The binder, a nanobody, covers a row of strands and an adjoining helix on a pentapeptide repeat-containing protein from Cohnella faecalis. This surface mixes charged side chains, serines and aromatic rings.

Target sequence: MGTGKGMELTGCYFENVIFDNCSLEGAMFSESYFYNCSFRNVNLSGARFSGYFENILDFTDVQLHGSHISIYTDQDSYERLRQDRNFGNKIKFVRAKEKSDLEISRESYKKNALRRSNMEE

Starting binder: QVQLAETGGGLVQPGGARTLSCAASESISSIEAMGWYRQAPGKPRELVAEIDSDGDTYYGDSLKGRFTISRDNAANTVNLQMNNLAPEDTALYYCNALKFVGDFLKDYWGQGTQVTVSS

Folding the sequences together gives this model.
């Protein structure tokens, strides 16, 4: 099982990804967008996220000691994550007021991630 | 593009106090969140404190209530008051800002200021 401990990623776009039974301890995901993603049995201790979480489908058995999550999200995801006992007040959100605003941001992040991927070849 | 300048680092005695200041090149009222991170040699960068545009504050778990982050709108700075400093607080302290540029929430970092606690 691979591990993402201490990894630093910038400008990533994740769609329909299930992070399952893995460790992202100390990982930094800067300027990244997570769309329709799930986290199951994941160690996020010390991890940092900045960017967007949209339509988070699952957040089960996640360890968050020392983590810092500064994201924007949709209203339903905000309510789900805020009331999760593991998150409590460790997550800071600014909810998008309109679905069209999230859609525009999502498309921009998606395009940017494709551009960055092509440059790495 | 937000430029961040840290001041206030240096050598301090155990049990001492020190205030770090971060000046931003743009009005801090236009920035979604600003904060302080630190990195000691051989360790990952960790959150010290963050204050958002609503004035809500967040602190790293290891600080034991010794640090206070605040915003000074008149000086356009975000300040970190550090009290009862110990050798384990020795680190390079970075200012961070989160700001929208178009649709992107961008991270900006200062160059860091060294705080060294020695006996």
């Amino acid at each position: 099982m691979g591990t993402g401990k201490g990894m630093e990623l910038t400008g990533c776009y994740f769609e329909n990804v299930i992070f399952d039974n893995c460790s992202l301890e100390g990982a930094m995901f800067s300027e990244s967008y997570f769309y329709n993603c799930s986290f199951r049995n994941v160690n996020l201790s010390g991890a940092r996220f900045s960017g967007y979480f949209e339509n988070i489908l699952d957040f089960t058995d996640v360890q968050l000691h020392g983590s810092h999550i500064s994201i924007y999200t949709d209203q339903d995801s905000y309510e789900r994550l805020r009331q999760d006992r593991n998150f409590g007040n460790k997550i800071k959100f600014v909810r998008a007021k309109e679905k069209s605003d999230l859609e525009i941001s999502r498309e921009s992040y998606k395009k940017n991630a494709l551009r960055r991927s092509n440059m790495e070849e | 593009q937000v430029q961040l300048a840290e001041t206030g680092g240096g050598l301090v005695q155990p049990g001492g106090a020190r205030t770090l200041s971060c000046a931003a090149s743009e009005s801090i009222s236009s920035i979604e969140a600003m904060g302080w991170y630190r990195q000691a040699p051989g360790k990952p960068r960790e959150l010290v404190a963050e204050i958002d545009s609503d004035g809500d504050t967040y602190y790293g778990d290891s600080l034991k209530g010794r640090f206070t982050i605040s915003r000074d709108n008149a000086a356009n700075t975000v300040n970190l008051q550090m009290n009862n400093l110990a050798p384990e607080d020795t680190a390079l302290y970075y200012c961070n800002a989160l700001k929208f540029v178009g649709d992107f929430l961008k991270d900006y970092w200062g160059q860091g200021t060294q705080v060294t606690v020695s006996s």

Predicted structures underlie every contact and outcome here, and nothing is measured. Numbering runs sequentially along each chain, without an antibody scheme. Substituted residues always belong to the binder, and the residues they touch belong to the target. Each mutant is built on and compared with the incumbent, the best design so far, initially the starting binder.

## Mutant 1

In CDR2, Asp52 has no steady partner; in CDR3, Phe100 rests on Tyr52 and Tyr72, and Leu105 on Gly51 and Tyr72. What follows from aspartate 52 to tryptophan, phenylalanine 100 to arginine and leucine 105 to phenylalanine?

The mutant comes out far behind in the prediction, with no reliable binding mode. Added charge and bulk may suit the target's tyrosines poorly.

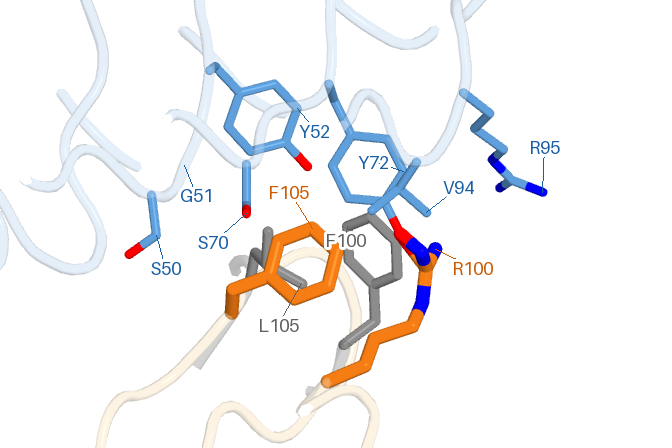
Leucine 105 to phenylalanine and phenylalanine 100 to arginine near target Tyr52 and Tyr72, with old side chains gray, new ones orange and target residues blue. These views use one predicted model apiece and draw its polar contacts as dashes; the text counts only contacts that most of the models share.

## Mutant 2

Tyr58 in CDR2 touches Lys92; in CDR3, Asn96 hydrogen-bonds to Arg48, and Asp103 to Tyr52 and Ser108. How do tyrosine 58 to phenylalanine, asparagine 96 to arginine and aspartate 103 to glutamate fare?

They are predicted to destabilize the complex, and the binder's placement is uncertain. Repulsion between the new arginine and the target's Arg48 is one possible cause.

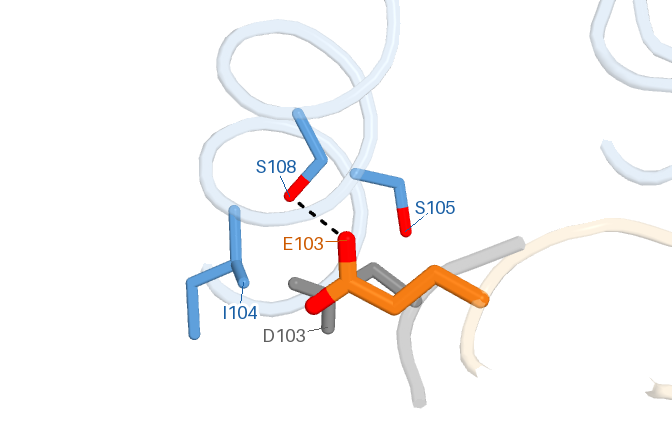
Aspartate 103 to glutamate beside target Ile104, Ser105 and Ser108.

## Mutant 3

Leu98 in CDR3 only grazes Arg48, Ser50 and Ser70. Does leucine 98 to valine matter?

Valine comes out behind in the prediction, without a dependable pose. Such light contacts hardly explain this, though leucine may fill space or support the loop.

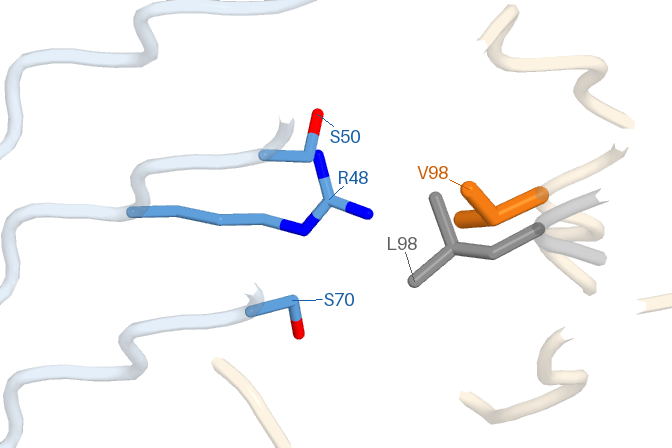
Leucine 98 to valine near target Arg48, Ser50 and Ser70.

## Mutant 4

Ala33 in CDR1 brushes Lys92. In CDR3, Phe104 lies against Ser108, Tyr109 and Asn112 on the helix, and Lys106 forms a salt bridge with Glu31. What do alanine 33 to glutamate, phenylalanine 104 to tyrosine and lysine 106 to phenylalanine do?

They are predicted to stabilize the complex greatly, and all enter the incumbent. Glu33 gains a hydrogen bond to Ser70 and a salt bridge with Lys92. Tyr104 still packs on the helix and hydrogen-bonds to Glu31 and Asn112, while Phe106 scarcely reaches Glu31. The new polar bonds plausibly outweigh the lost salt bridge, but the credit cannot be divided.

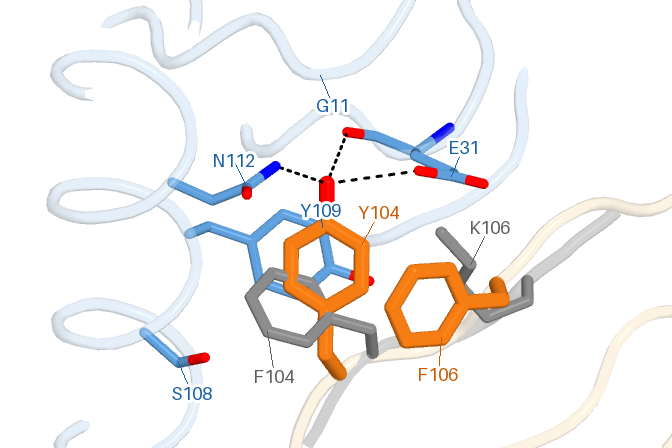
Phenylalanine 104 to tyrosine and lysine 106 to phenylalanine near target Glu31, Tyr109 and Asn112.

## Mutant 5

Glu32 in CDR1 skims Tyr72, and Tyr58 now touches His68. Asp107 in CDR3 pairs with Arg48 and hydrogen-bonds to Ser30 and Ser50. What about glutamate 32 to asparagine, tyrosine 58 to phenylalanine and aspartate 107 to alanine?

The prediction puts this mutant far behind and gives no trustworthy pose. Losing the well-connected carboxylate at 107 is the likeliest cause.

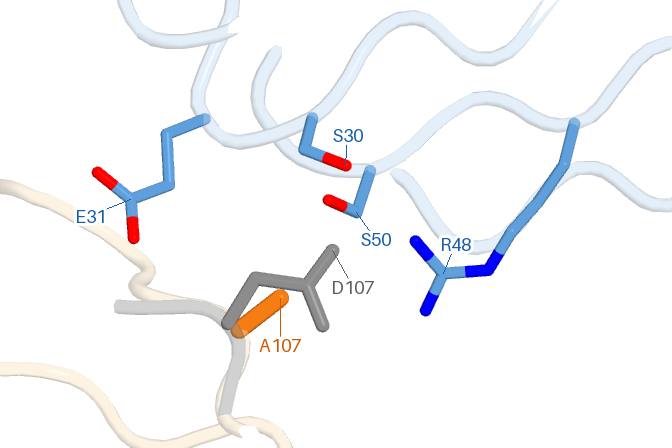
Aspartate 107 to alanine, overlaid on the incumbent's pose, near target Ser30, Arg48 and Ser50.

## Mutant 6

Tyr58 meets His68, Tyr104 links Glu31 with Asn112, and Asp107 pairs with Arg48. How does the complex take tyrosine 58 to glutamate, tyrosine 104 to methionine and aspartate 107 to lysine?

Strong destabilization is predicted, with no clear placement. Methionine lacks tyrosine's hydroxyl and lysine would face the target's positive Arg48, so either could contribute.

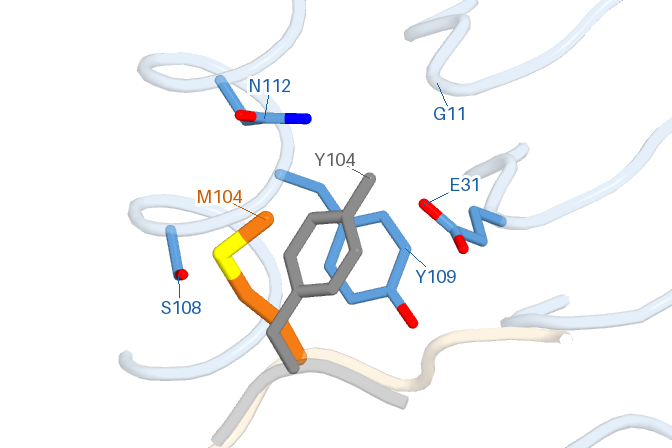
Tyrosine 104 to methionine, overlaid on the incumbent's pose, near target Glu31, Tyr109 and Asn112.

## Mutant 7

Asp103 lies against Ile104 and Ser105, Tyr58 against His68, and Tyr104 against Glu31 and the helix. Where do tyrosine 58 to alanine, aspartate 103 to isoleucine and tyrosine 104 to histidine lead?

The mutant lands well behind in the prediction. Ala58 touches Lys92, Ile103 packs along the helix, and His104 hydrogen-bonds to Ser108 and Asn112. Histidine no longer reaches Glu31, which may explain part of the loss.

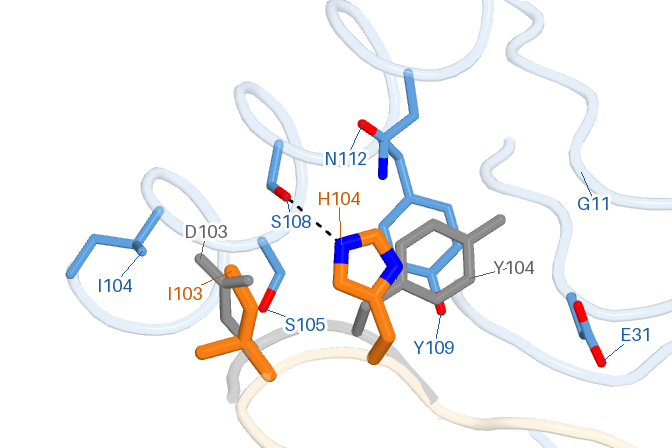
Tyrosine 104 to histidine and aspartate 103 to isoleucine near target Glu31, Ser105 and Asn112.

## Mutant 8

Tyr104 both packs on Tyr109 and hydrogen-bonds to Glu31 and Asn112. What does tyrosine 104 to leucine do alone?

It is predicted to destabilize the complex severely. Leucine packs on Ser108, Tyr109 and Asn112 but makes none of those hydrogen bonds, suggesting that nonpolar contact is not enough here.

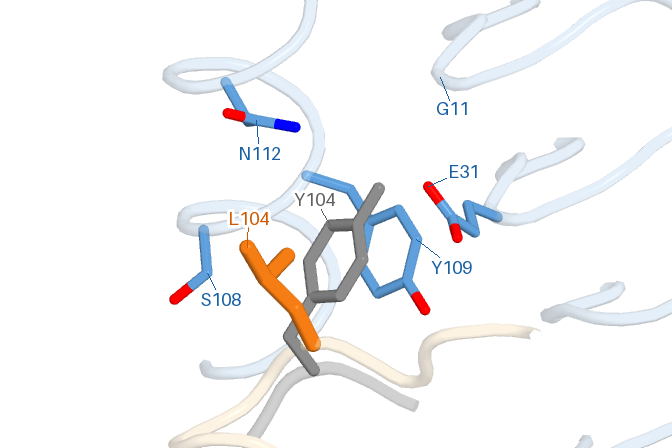
Tyrosine 104 to leucine near target Glu31, Ser108, Tyr109 and Asn112.

## Mutant 9

One hydrogen-bond partner of Tyr104 is the acidic Glu31. How does tyrosine 104 to arginine compare?

Arginine comes out far behind in the prediction, its pose unresolved. Despite the complementary charge, a flexible chain probably cannot replace a rigid ring holding a hydroxyl in place.

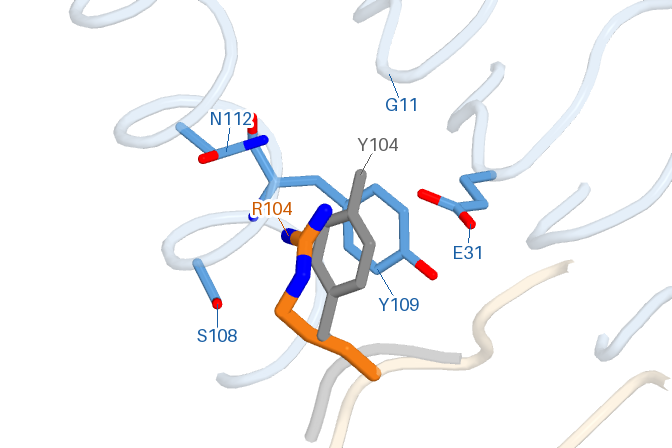
Tyrosine 104 to arginine near target Glu31, Tyr109 and Asn112.

## Mutant 10

Tyr58 contacts His68, Leu98 now packs on Ser50, and Leu105 sits on Tyr72. What results from tyrosine 58 to tryptophan, leucine 98 to tyrosine and leucine 105 to tyrosine?

The three are predicted to destabilize the complex greatly, leaving no credible pose. Rings in place of the leucines may crowd the target's strands.

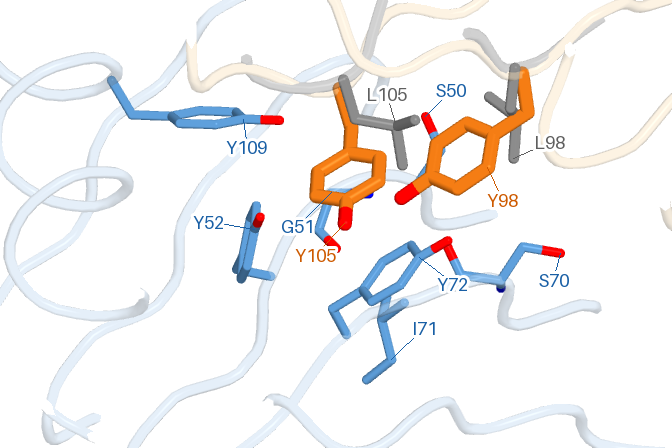
Leucines 98 and 105 to tyrosine, overlaid on the incumbent's pose, near target Ser50 and Tyr72.

## Mutant 11

Glu33 engages Ser70 and Lys92, Phe100 covers Tyr72, and Tyr104 bonds to Glu31 and Asn112. How do glutamate 33 to aspartate, phenylalanine 100 to arginine and tyrosine 104 to asparagine perform?

This mutant falls far behind in the prediction and cannot be placed reliably. The shorter side chains at 33 and 104 may miss their partners.

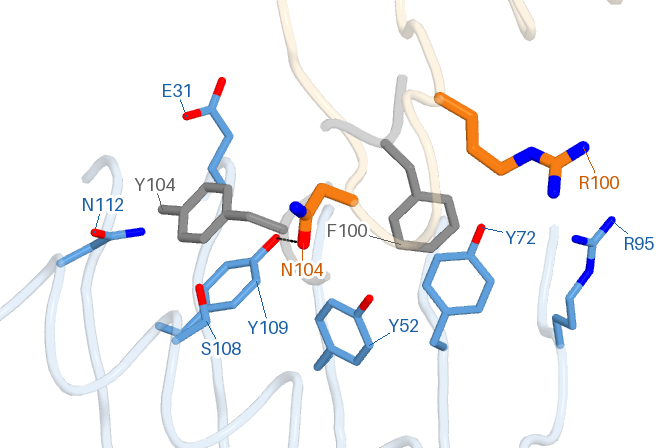
Tyrosine 104 to asparagine and phenylalanine 100 to arginine near target Glu31, Tyr72 and Asn112.

## Mutant 12

Tyr58 rests against His68. What is the effect of tyrosine 58 to tryptophan alone?

The two come out about level in the prediction, so the incumbent stays. Tryptophan packs on Lys92 instead, apparently an even trade. This points to the leucine substitutions as the trouble in mutant 10.

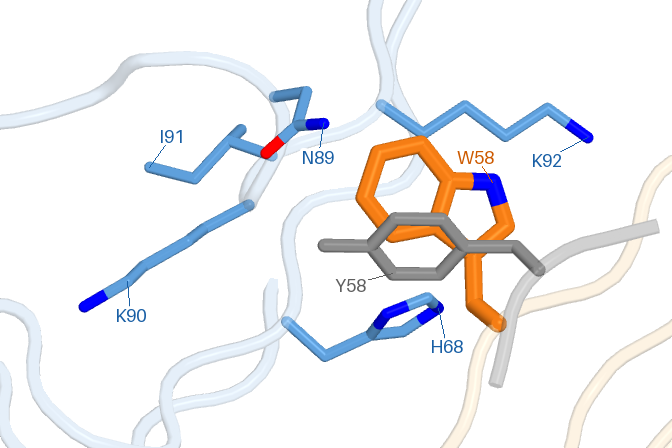
Tyrosine 58 to tryptophan near target His68, Lys90 and Lys92.

## Mutant 13

Glu33 bonds to Ser70 and Lys92, Tyr58 touches His68, and Tyr104 bonds to Glu31 and Asn112. What comes of glutamate 33 to isoleucine, tyrosine 58 to tryptophan and tyrosine 104 to phenylalanine?

A large destabilization is predicted, and the pose is doubtful. Since Trp58 alone is neutral, the polar groups removed at 33 and 104 are the likely cost.

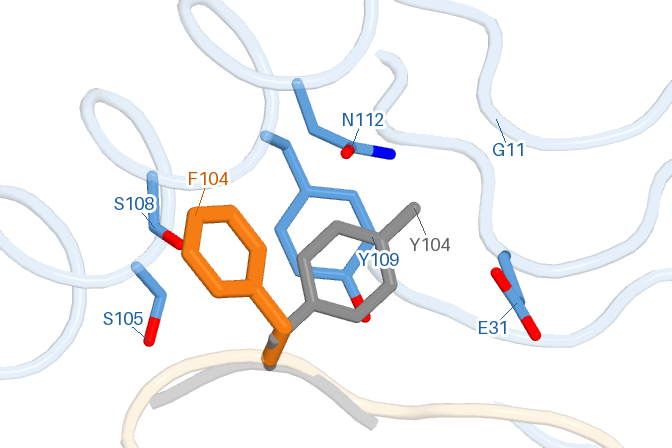
Tyrosine 104 to phenylalanine, overlaid on the incumbent's pose, near target Glu31, Tyr109 and Asn112.

## Mutant 14

Phe100 packs on Tyr72. How does phenylalanine 100 to methionine fare?

Methionine comes out ahead in the prediction and joins the incumbent. It keeps the Tyr72 contact; elsewhere, binder Glu33 gains packing on Phe93 and Glu50 on His68, while Tyr104 loses its bond to the Glu31 backbone. A flexible nonpolar chain may let the binder settle better, though the contacts give no clear explanation.

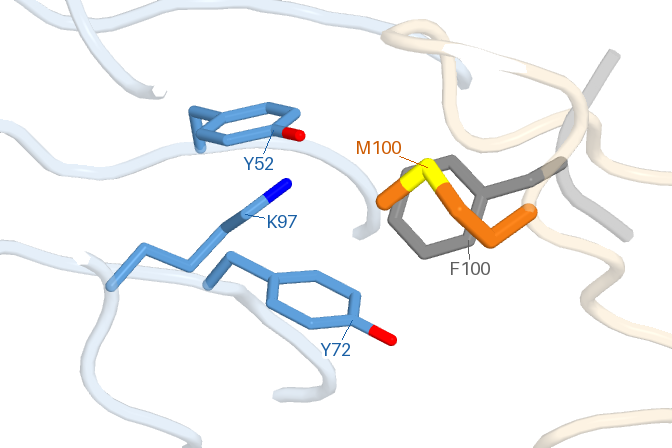
Phenylalanine 100 to methionine near target Tyr52, Tyr72 and Lys97.

## Mutant 15

Glu50 in CDR2 hydrogen-bonds to His68, Tyr58 now lacks a steady partner, and Leu105 packs on Tyr72. What happens with glutamate 50 to aspartate, tyrosine 58 to aspartate and leucine 105 to asparagine?

The prediction leaves this mutant far behind. Asp50 holds no lasting contact, and Asp58 just brushes His68. Asn105 keeps a backbone hydrogen bond to Tyr109 but loses the Tyr72 packing, plausibly a costly loss.

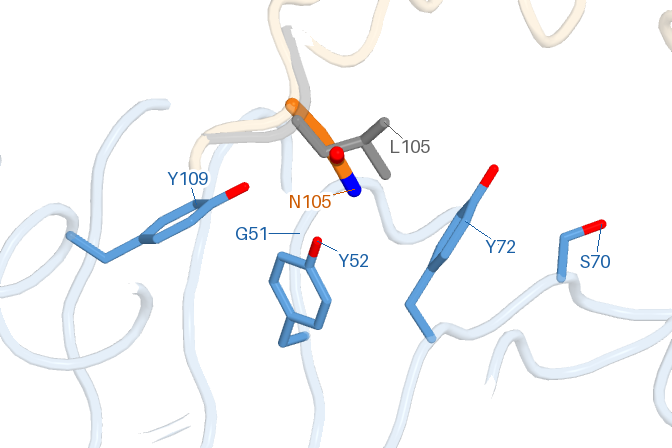
Leucine 105 to asparagine near target Gly51, Tyr72 and Tyr109.

## Mutant 16

Leu98 sits against Ser50. What does leucine 98 to tyrosine do by itself?

It is predicted to destabilize the complex sharply, and no convincing pose emerges. With valine also behind, the site seems to need leucine's particular size and shape.

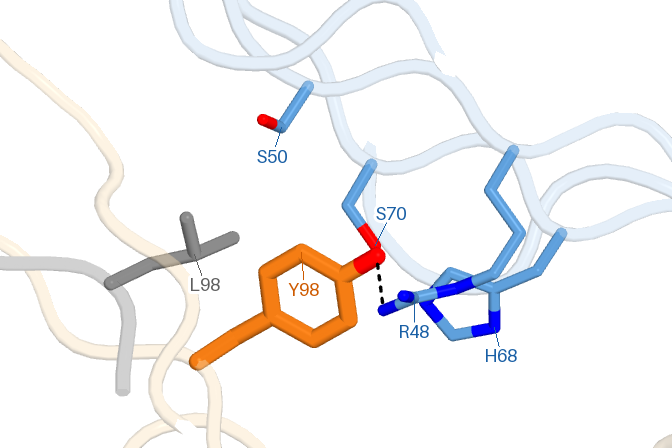
Leucine 98 to tyrosine near target Arg48, Ser50, His68 and Ser70.

## Mutant 17

Leu98 touches Ser50, Tyr104 bonds to Glu31 and Asn112, and Asp107 to Ser30, Arg48 and Ser50. How do leucine 98 to glycine, tyrosine 104 to isoleucine and aspartate 107 to glutamate compare?

They come out far behind in the prediction, with uncertain placement. Positions 98 and 104 have each proved sensitive alone, so the longer acid at 107 cannot be judged.

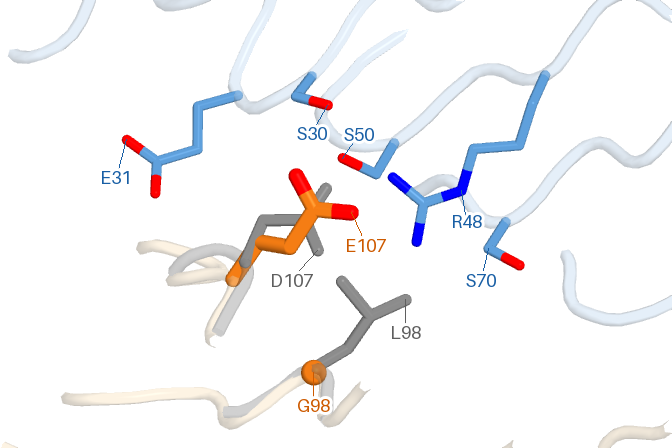
Aspartate 107 to glutamate and leucine 98 to glycine, overlaid on the incumbent's pose, near target Ser30, Arg48 and Ser50.

## Mutant 18

Glu33 contacts Ser70 and Phe93, Asn96 bonds to Arg48, and Met100 lies on Tyr72. What follows from glutamate 33 to aspartate, asparagine 96 to aspartate and methionine 100 to serine?

The complex is predicted to be strongly destabilized, with no settled pose. Lost reach at 33 and lost packing at 100 may outweigh any attraction between Asp96 and the target's Arg48.

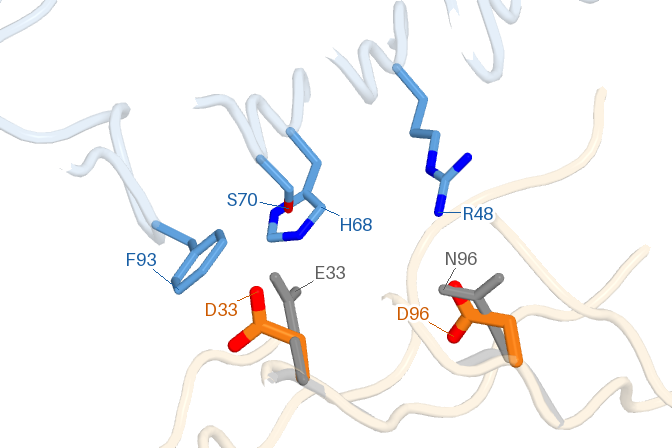
Glutamate 33 to aspartate and asparagine 96 to aspartate, overlaid on the incumbent's pose, near target Arg48, Ser70 and Phe93.

## Mutant 19

Glu50 bonds to His68, Tyr58 has no steady contact, and Asp103 touches Ile104, Ser105 and Ser108. What do glutamate 50 to glycine, tyrosine 58 to isoleucine and aspartate 103 to glycine achieve?

They are predicted to stabilize the complex, and all are kept. Gly50 has no lasting partner, but Ile58 packs on His68, Lys90 and Phe93, and the Gly103 backbone hydrogen-bonds to Tyr52 and Ser105. Binder Glu33 now packs on His68, and Asp52 forms a salt bridge with Arg95. Removing two side chains may allow a closer fit, though no substitution is isolated.

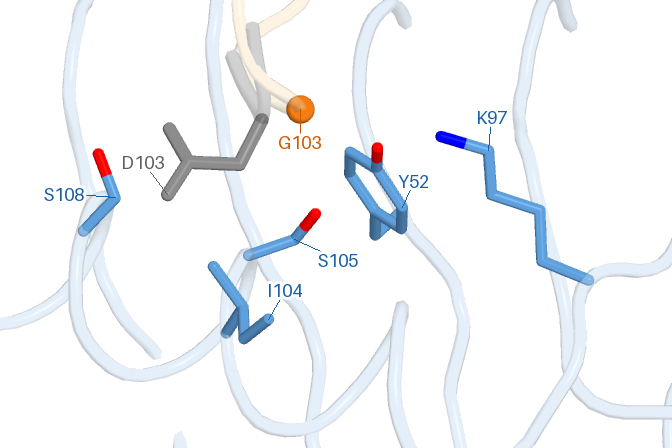
Aspartate 103 to glycine near target Tyr52, Ser105 and Ser108.

## The overall best

Mutant 19 combines its own substitutions with those of mutants 4 and 14. It comes out far ahead of the starting binder in the prediction, with a confidently modelled interface.

Final binder: QVQLAETGGGLVQPGGARTLSCAASESISSIEEMGWYRQAPGKPRELVAGIDSDGDTIYGDSLKGRFTISRDNAANTVNLQMNNLAPEDTALYYCNALKMVGGYLFDYWGQGTQVTVSS

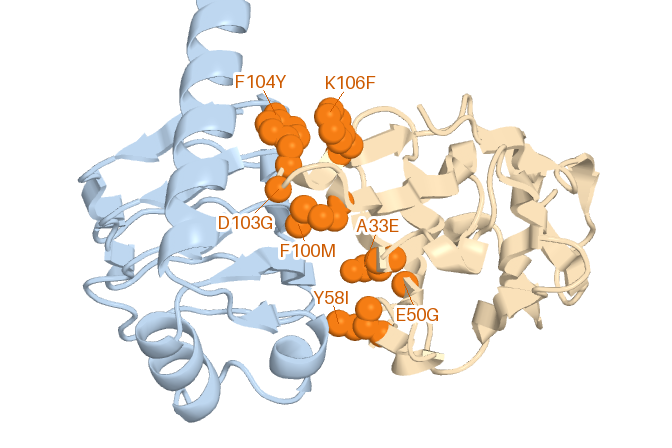
The final complex, with the target pale blue, the binder pale orange and side chains that differ from the start as orange spheres.

## What the predictions favor

The predictions most clearly favor tyrosine at binder position 104, packing on the target's Tyr109 while bonding to Glu31 and Asn112, and leucine at 98, over the target's Ser50. Over the target's Tyr72 they prefer nonpolar side chains: methionine at 100 and, less certainly, leucine at 105.

Evidence from combined substitutions supports Asp107 and Asn96 facing the target's Arg48, and the long acid Glu33 reaching its His68 and Ser70. Isoleucine at 58, against the target's His68, Lys90 and Phe93, is favored together with glycines at 50 and 103.

The predictions argue against resizing Leu98 or replacing Tyr104. More tentatively, they disfavor positive charge facing the target's Arg48, polar side chains over its Tyr72, and shortening the binder's Glu33.